Client: What is the target, and where does the binder sit?

Consultant: It is a Nif11 domain-containing protein from Synechococcales, possibly just one domain of it. The site is a mostly helical surface, with exposed hydrophobic side chains bordered by charged ones.

Client: The target sequence is: MSQANLDRFLQEARTNTSLSDRMKEVRSHDELIKLAAEHGHELSKPTVMRHHFHRLAGMSDNELADLGHDVFDRNFSDVFIGSFI

My starting design, an 85-residue minibinder, is: SSAREREIIDFATFIAEQMVEYAKALSPGEFELAEAVIGRETRLHAKKQGFSKKEKRLAAKAFKRVGKELGKESAVAKAVEAVLQ

Modelled complex:
Amino acid sequence: MSQANLDRFLQEARTNTSLSDRMKEVRSHDELIKLAAEHGHELSKPTVMRHHFHRLAGMSDNELADLGHDVFDRNFSDVFIGSFI
Amino acid sequence: SSAREREIIDFATFIAEQMVEYAKALSPGEFELAEAVIGRETRLHAKKQGFSKKEKRLAAKAFKRVGKELGKESAVAKAVEAVLQ
Repeated sequence: MSQANLDRFLQEARTNTSLSDRMKEVRSHDELIKLAAEHGHELSKPTVMRHHFHRLAGMSDNELADLGHDVFDRNFSDVFIGSFI
Repeated sequence: SSAREREIIDFATFIAEQMVEYAKALSPGEFELAEAVIGRETRLHAKKQGFSKKEKRLAAKAFKRVGKELGKESAVAKAVEAVLQ
């Protein structure tokens, strides 16, 4: 499973309003993988997890303090894809 | 209060479960970076929420319990250190 598959999926989400709307409801790595598969993108759990922690590593202290564990559920999608949508 | 204590246990349980999943899915180097990020997030969350010493110990106990139950006690060690600081 490759980063290229994830990059293509995220690039589609930037322009596909139906996909981006469904992305906003994603609350876990497994839900993200399932949604991506429905749109023809095969993602591995290690690839998705690696992307997620890199997003977390790039967040400011204030953002992390404000969101807490919501970055793993309620705000999973916001963290994972950022504000590009 | 018991509602606040339940929230702290839920936070710690969720974080610990994520760390165990990262430990299973990531290379040692990637996991080390994930540990640093989650330790930082845990410390900032505890500070923002104003955890008392008792509440920090409650979170640490929840981290340890989950790590033991899932057979990955080392996966949560840094989060325990971070919350107890």

How do they meet?

Consultant: The binder's first helix lies against the target's Met49, Phe53, His69 and Phe72. Its second helix shares those phenylalanines, reaches Leu64, and forms salt bridges with the target's Arg50, Asp61 and Asp66. All structures and effects on binding here are computed predictions, not measurements. Each trial makes substitutions in the parent, meaning the best binder so far, and is compared with it.

Client: Would ordering Ala25 to Phe with Lys48 to Leu give me a better binder?

Consultant: No, it is predicted to be worse. In the parent, Ala25 on the first helix touches the target's Met49, and Lys48 on the second pairs with the target's Asp66. The variant cannot be placed reliably, so its contacts are unknown, and neither substitution can be blamed alone.

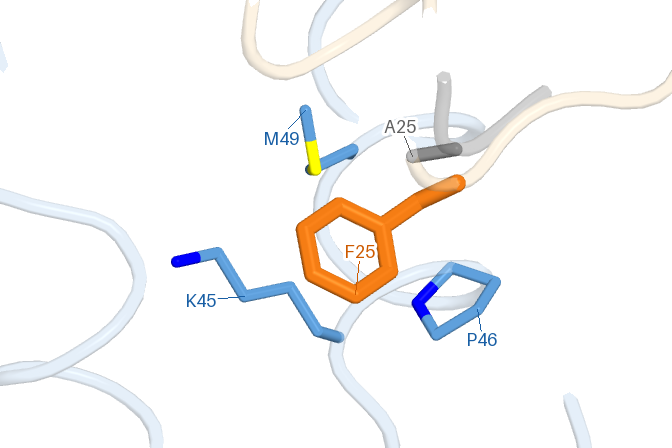
Ala25 to Phe, with the old side chain in gray, the new one in orange, and the target's Lys45, Pro46 and Met49 in blue. Each close-up shows one of several predicted models, with close polar atoms joined by dashes; the text counts only contacts that most of the models share.

Client: What happens to binding with just Lys48 to Met?

Consultant: It probably deteriorates. Again no dependable bound arrangement emerges. Methionine has similar length but no charge, which suggests that the salt bridge to the target's Asp66 matters.

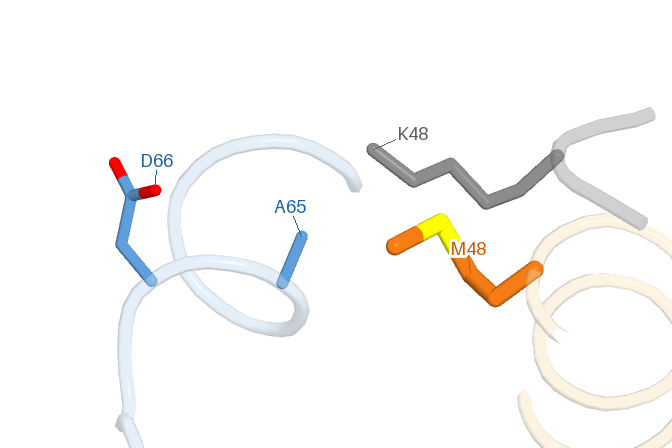
Lys48 to Met, beside the target's Ala65 and Asp66.

Client: Predict the effect of Leu33 to Ile with Ala34 to Val on complex formation.

Consultant: It is expected to be about unaffected, so the parent stays. Both second-helix positions rest against the target's Phe53 before and after, and these modest hydrophobic changes appear to be tolerated.

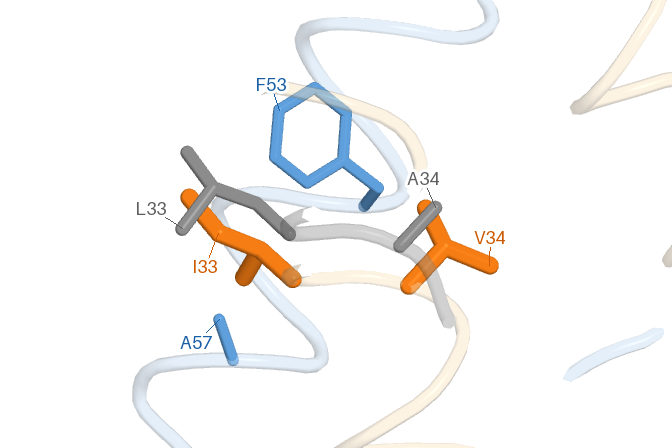
Leu33 to Ile and Ala34 to Val, near the target's Phe53 and Ala57.

Client: What does Phe14 to Ile with Gln18 to Leu do to affinity?

Consultant: The pair leaves predicted affinity about the same and is not kept. On the first helix, position 14 still meets the target's His69 and Phe72, and position 18 still meets that phenylalanine. The binder's Glu41 loses a hydrogen bond to the target's backbone, at no evident net cost.

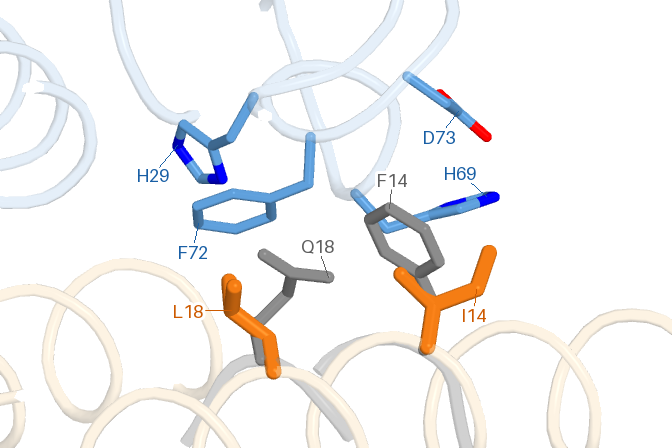
Phe14 to Ile and Gln18 to Leu, with the target's His29, His69, Phe72 and Asp73.

Client: With Glu41 to Tyr, does the binder become less sticky toward the target?

Consultant: No, it is predicted to become far stickier, and this is the new parent. Glu41, on the second helix, lies against the target's Leu64 and Gly68 and hydrogen bonds to the backbone of its His69. Tyrosine keeps that bond and the Leu64 contact, adds a bond to the target's Leu67 backbone, and packs against its His69 and Phe72. The ring probably fills hydrophobic space while the hydroxyl satisfies backbone groups. The binder's Tyr22 and Lys48 also gain hydrogen bonds to the target's backbone.

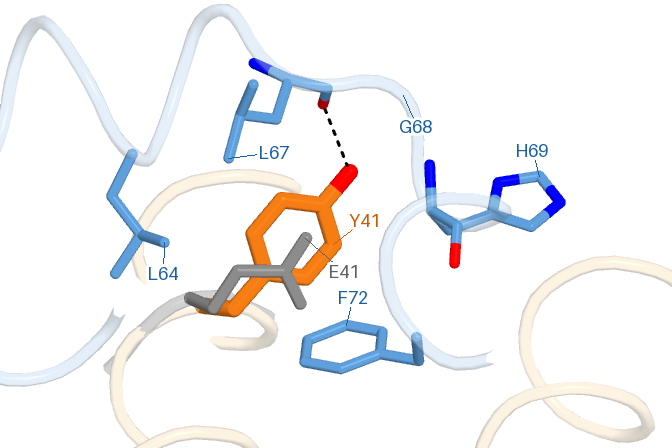
Glu41 to Tyr, among the target's Leu64, Leu67, Gly68, His69 and Phe72.

Client: If that parent acquires Leu33 to Ile and Leu44 to Val, which way does binding move?

Consultant: Downward, most likely. Position 33 keeps its contacts with the target's Phe53 and His54. Further along the second helix, position 44 stays on the target's Asp61 but trades Leu64 for Ala65. The shorter valine may cover that leucine poorly, though this trial does not isolate it.

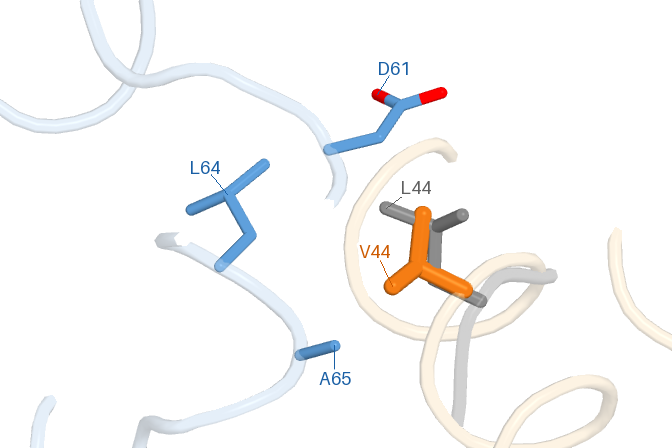
Leu44 to Val, near the target's Asp61, Leu64 and Ala65.

Client: Would Phe11 to Tyr with Ala34 to Leu give me a better binder?

Consultant: No, a far worse one is predicted. Position 11, on the first helix, still touches the target's His69, and position 34 its Phe53. However, the binder's Phe14 loses the former and its Val37 the latter. Leucine may crowd the interface, but the new hydroxyl could also contribute.

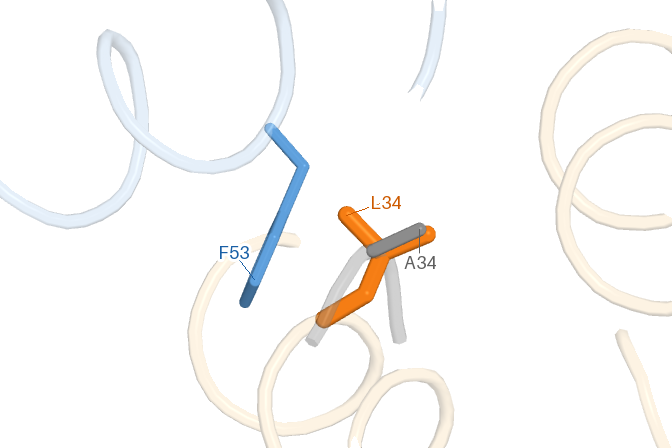
Ala34 to Leu, beside the target's Phe53.

Client: What happens when the binder carries Ile15 to Met and Ala25 to Val?

Consultant: Binding probably improves, and both first-helix substitutions enter the parent. Methionine keeps isoleucine's contact with the target's Phe72. Where alanine reaches only the target's Met49, valine also covers Lys45 and Pro46. That wider coverage is a plausible reason, although the credit belongs to the pair.

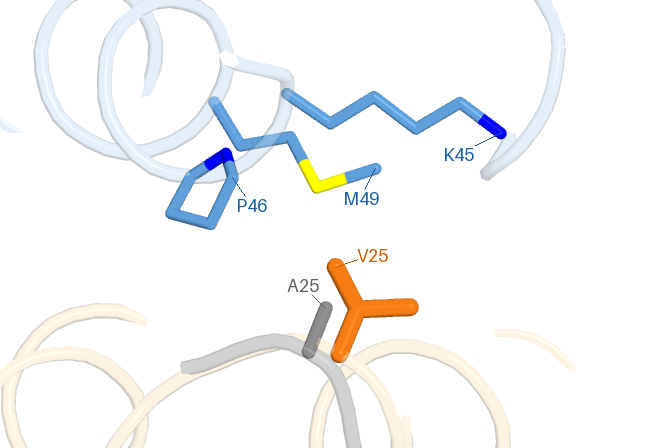
Ala25 to Val, with the target's Lys45, Pro46 and Met49.

Client: What is the outlook for complex formation with Leu33 to Glu?

Consultant: It is predicted to be strongly disfavoured. Leucine lies against the target's Phe53 and His54. Glutamate still touches the former and hydrogen bonds to the latter, but the binder's Tyr22 and Ile38 lose contact with that phenylalanine. The new bond probably cannot repay the cost of putting a charge on a hydrophobic patch.

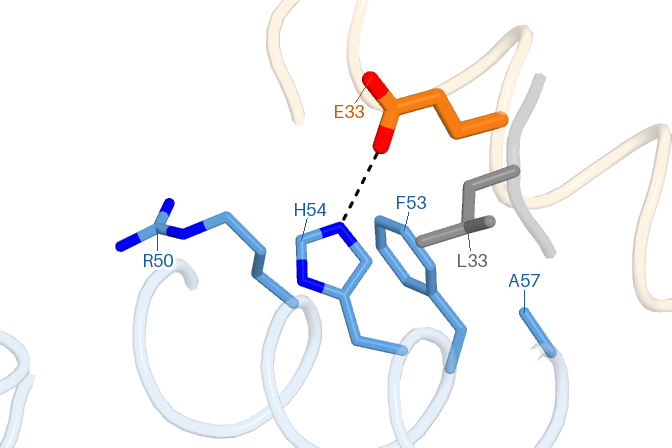
Leu33 to Glu, near the target's Arg50, Phe53, His54 and Ala57.

Client: What does Ile38 to Val do to affinity?

Consultant: It raises the predicted affinity, so Val38 is carried forward. Isoleucine, on the second helix, touches the target's Phe53 and Phe72, while valine touches only Phe72. Trimming the side chain may let its neighbours settle, but the contacts alone do not explain the gain.

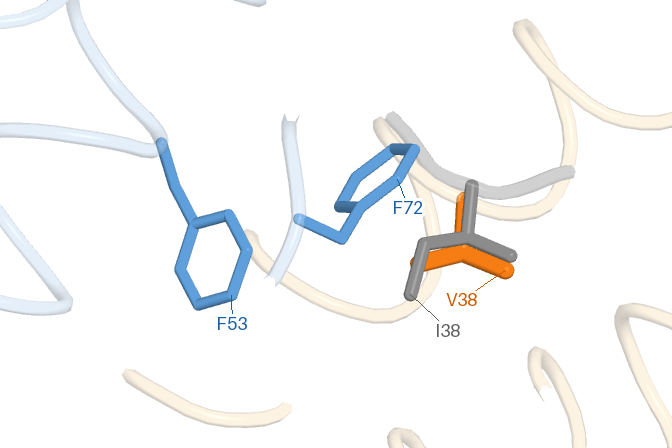
Ile38 to Val, with the target's Phe53 and Phe72.

Client: Does Met15 to His make the binder less sticky?

Consultant: Yes, far less, according to the prediction. Histidine still meets the target's Phe72, but the binder's Tyr41 loses both that ring and its bond to the target's Leu67 backbone. A rigid, polar side chain seems to disturb a cluster that accommodates methionine or isoleucine.

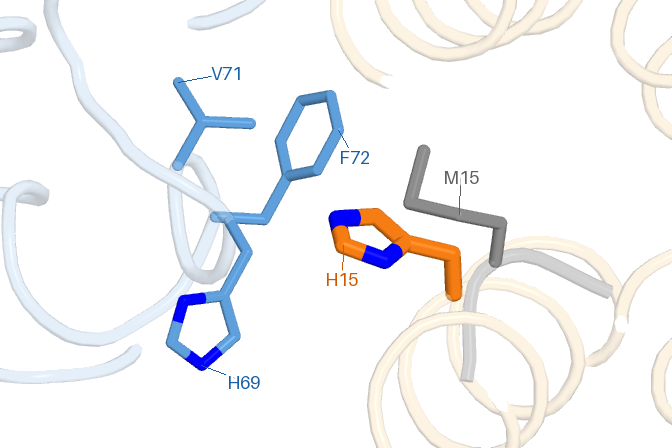
Met15 to His, near the target's His69, Val71 and Phe72.

Client: Suppose the parent acquires Tyr41 to His. Where does binding go?

Consultant: Sharply downward, most likely. Histidine retains the packing against the target's Leu64, His69 and Phe72 and the bond to its Leu67 backbone, but loses the His69 backbone bond. Since glutamate makes that bond too, tyrosine's advantage probably lies in combining ring packing with the reach for both bonds.

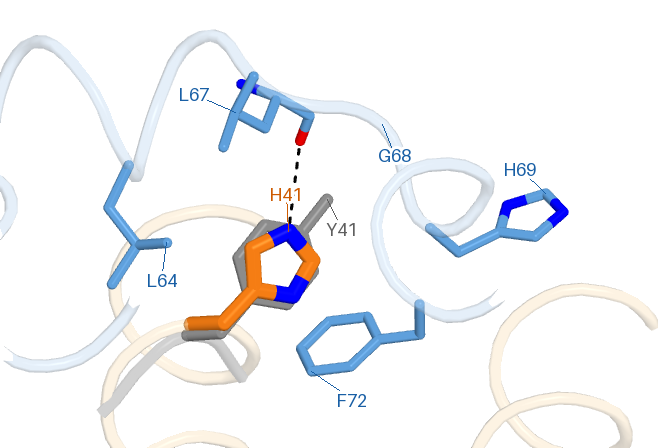
Tyr41 to His, among the target's Leu64, Leu67, Gly68, His69 and Phe72.

Client: Predict how Phe14 to Asn with Tyr22 to Met affects complex formation.

Consultant: It is expected to be heavily disfavoured. Phe14 covers the target's His69, Phe72 and Asp73, whereas asparagine only grazes Asp73. Position 22, also on the first helix, keeps the target's Met49 and Phe53, but the binder's Val37 and Val38 come away from the target's Phe72. Removing both rings plausibly loosens the hydrophobic centre, though their shares cannot be separated here.

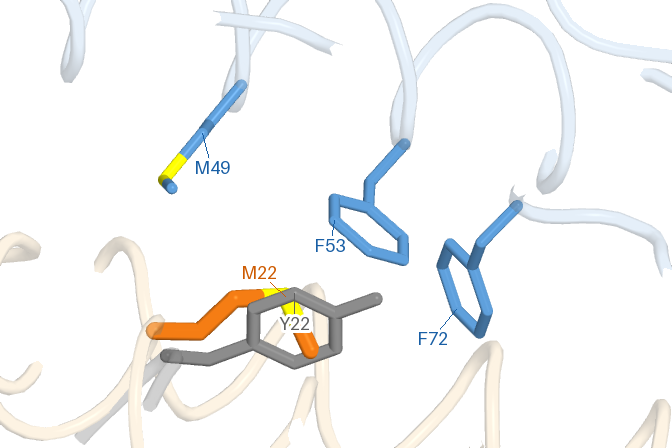
Tyr22 to Met, with the target's Met49, Phe53 and Phe72.

Client: What happens to binding with Phe14 to Leu alone?

Consultant: It probably deteriorates a great deal. Leucine keeps the target's His69 and Asp73 but loses Phe72, suggesting that contact between the rings matters. Isoleucine, tolerated alongside Gln18 to Leu in an earlier parent, does reach that phenylalanine, so the contact may count for more than aromaticity itself.

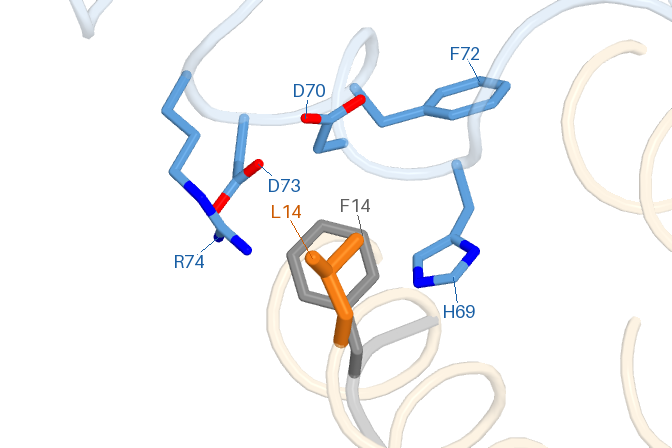
Phe14 to Leu, near the target's His69, Phe72 and Asp73.

Client: Would ordering Gln18 to Arg with Glu30 to Asp get me a better binder?

Consultant: No, an equivalent one is predicted, and the parent stays. Either residue at position 18 only brushes the target's Phe72 and Asp73. At position 30, early in the second helix, aspartate preserves the salt bridge to the target's Arg50, so either acid seems to serve.

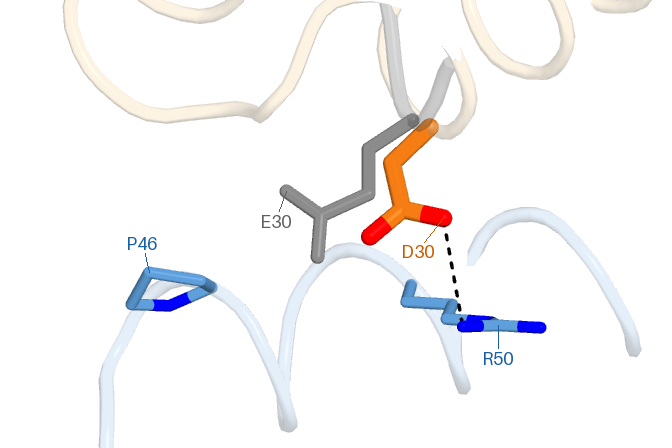
Glu30 to Asp, beside the target's Pro46 and Arg50.

Client: How does Ala34 to Met affect affinity?

Consultant: It greatly reduces the computed affinity. Methionine touches the target's Phe53 as alanine does, but the binder's Phe14, Val25 and Val37 lose the target's Asp73, Lys45 and Phe72, respectively. A long side chain may prop the surfaces apart, which fits the earlier paired trials with valine and leucine here.

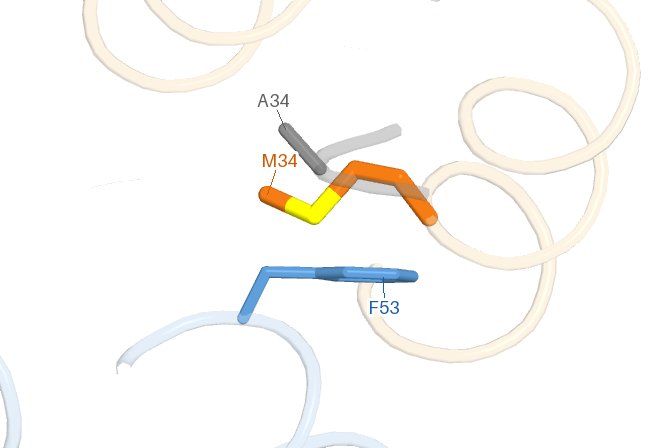
Ala34 to Met, beside the target's Phe53.

Client: Is the binder less sticky with Tyr22 to Val?

Consultant: Yes, it is modelled as much less sticky. Valine still meets the target's Met49 and Phe53, yet the binder's Phe14, Leu33 and Val37 all lose some packing. The large tyrosine ring may support the fit of the surrounding interface.

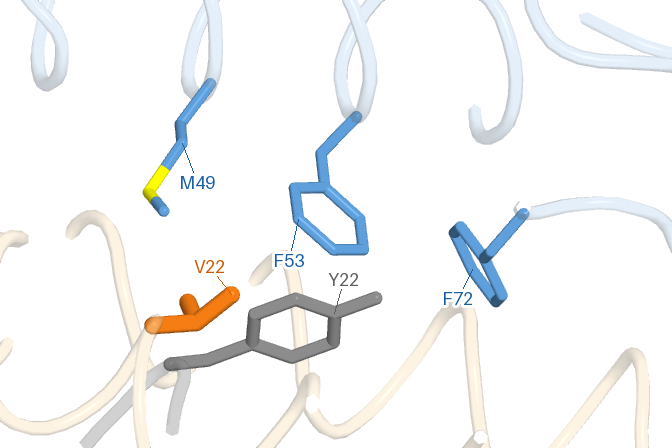
Tyr22 to Val, with the target's Met49, Phe53 and Phe72.

Client: If the parent takes on Val25 to Glu, which direction does binding move?

Consultant: Probably nowhere, so valine stays. Glutamate gives up the target's Pro46, keeps Met49 and forms a salt bridge with Lys45. The charge pairing may offset the lost packing.

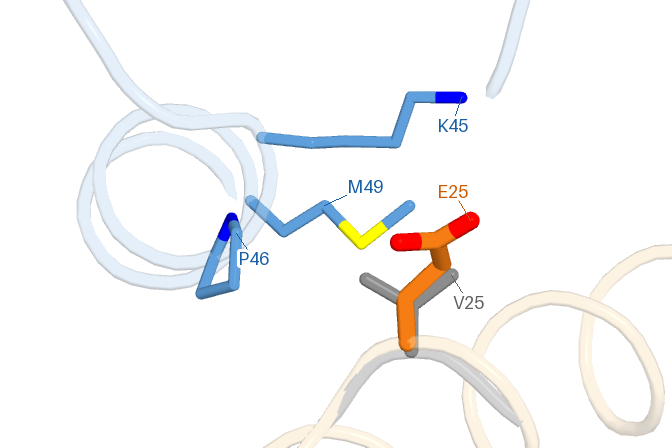
Val25 to Glu, near the target's Lys45, Pro46 and Met49.

Client: Would Val25 to Ile give me a better binder than the parent?

Consultant: No, it is predicted to be about equal and is not kept. Isoleucine covers the target's Lys45, Pro46 and Met49 just as valine does, while the binder's Glu21 loses its salt bridge to that lysine. The extra bulk brings no apparent benefit.

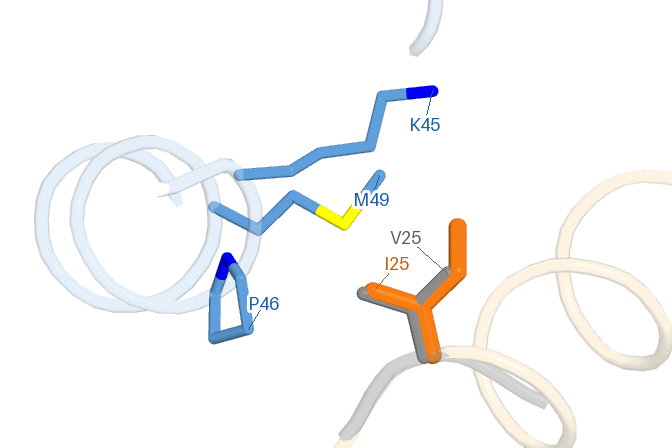
Val25 to Ile, near the target's Lys45, Pro46 and Met49.

Client: Which design ranks best overall?

Consultant: The one carrying Ile15 to Met, Ala25 to Val, Ile38 to Val and Glu41 to Tyr. It is predicted to bind far better than the start, with a confidently modelled interface.

Its sequence is: SSAREREIIDFATFMAEQMVEYAKVLSPGEFELAEAVVGRYTRLHAKKQGFSKKEKRLAAKAFKRVGKELGKESAVAKAVEAVLQ

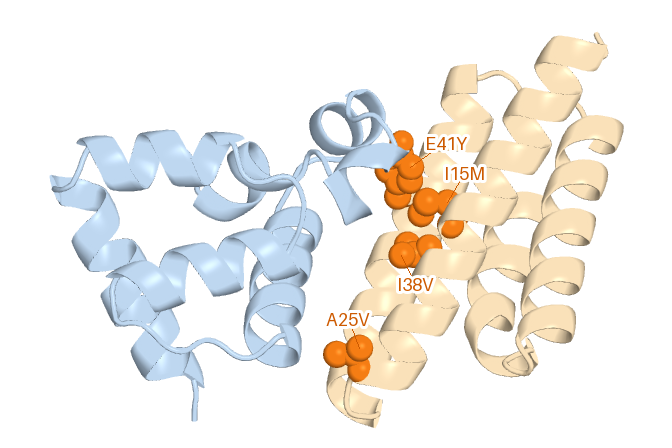
The whole final complex, with the target in pale blue, the binder in pale orange, and side chains that differ from the start as orange spheres.

Client: So what does this target want from a binder?

Consultant: The predictions favour a closely fitted hydrophobic face over the target's Phe53 and Phe72. On the binder, that means Tyr41 for ring packing and backbone hydrogen bonds, the large rings of Phe14 and Tyr22, and nonpolar side chains at 15 and 33. Position 34 does best kept small, and 38 prefers valine to isoleucine.

Toward the edges, they favour keeping the binder's Lys48 opposite the target's Asp66, and probably the binder's Leu44 on the target's Leu64. The binder's Arg40 and an acid at 30 pair with the target's Asp61 and Arg50, though no trial removes those charges. Binder position 25 accepts valine, isoleucine or glutamate.

The predictions argue against histidine at binder positions 15 or 41, glutamate at 33, long side chains at 34, and smaller replacements for the rings at 14 and 22 in this design.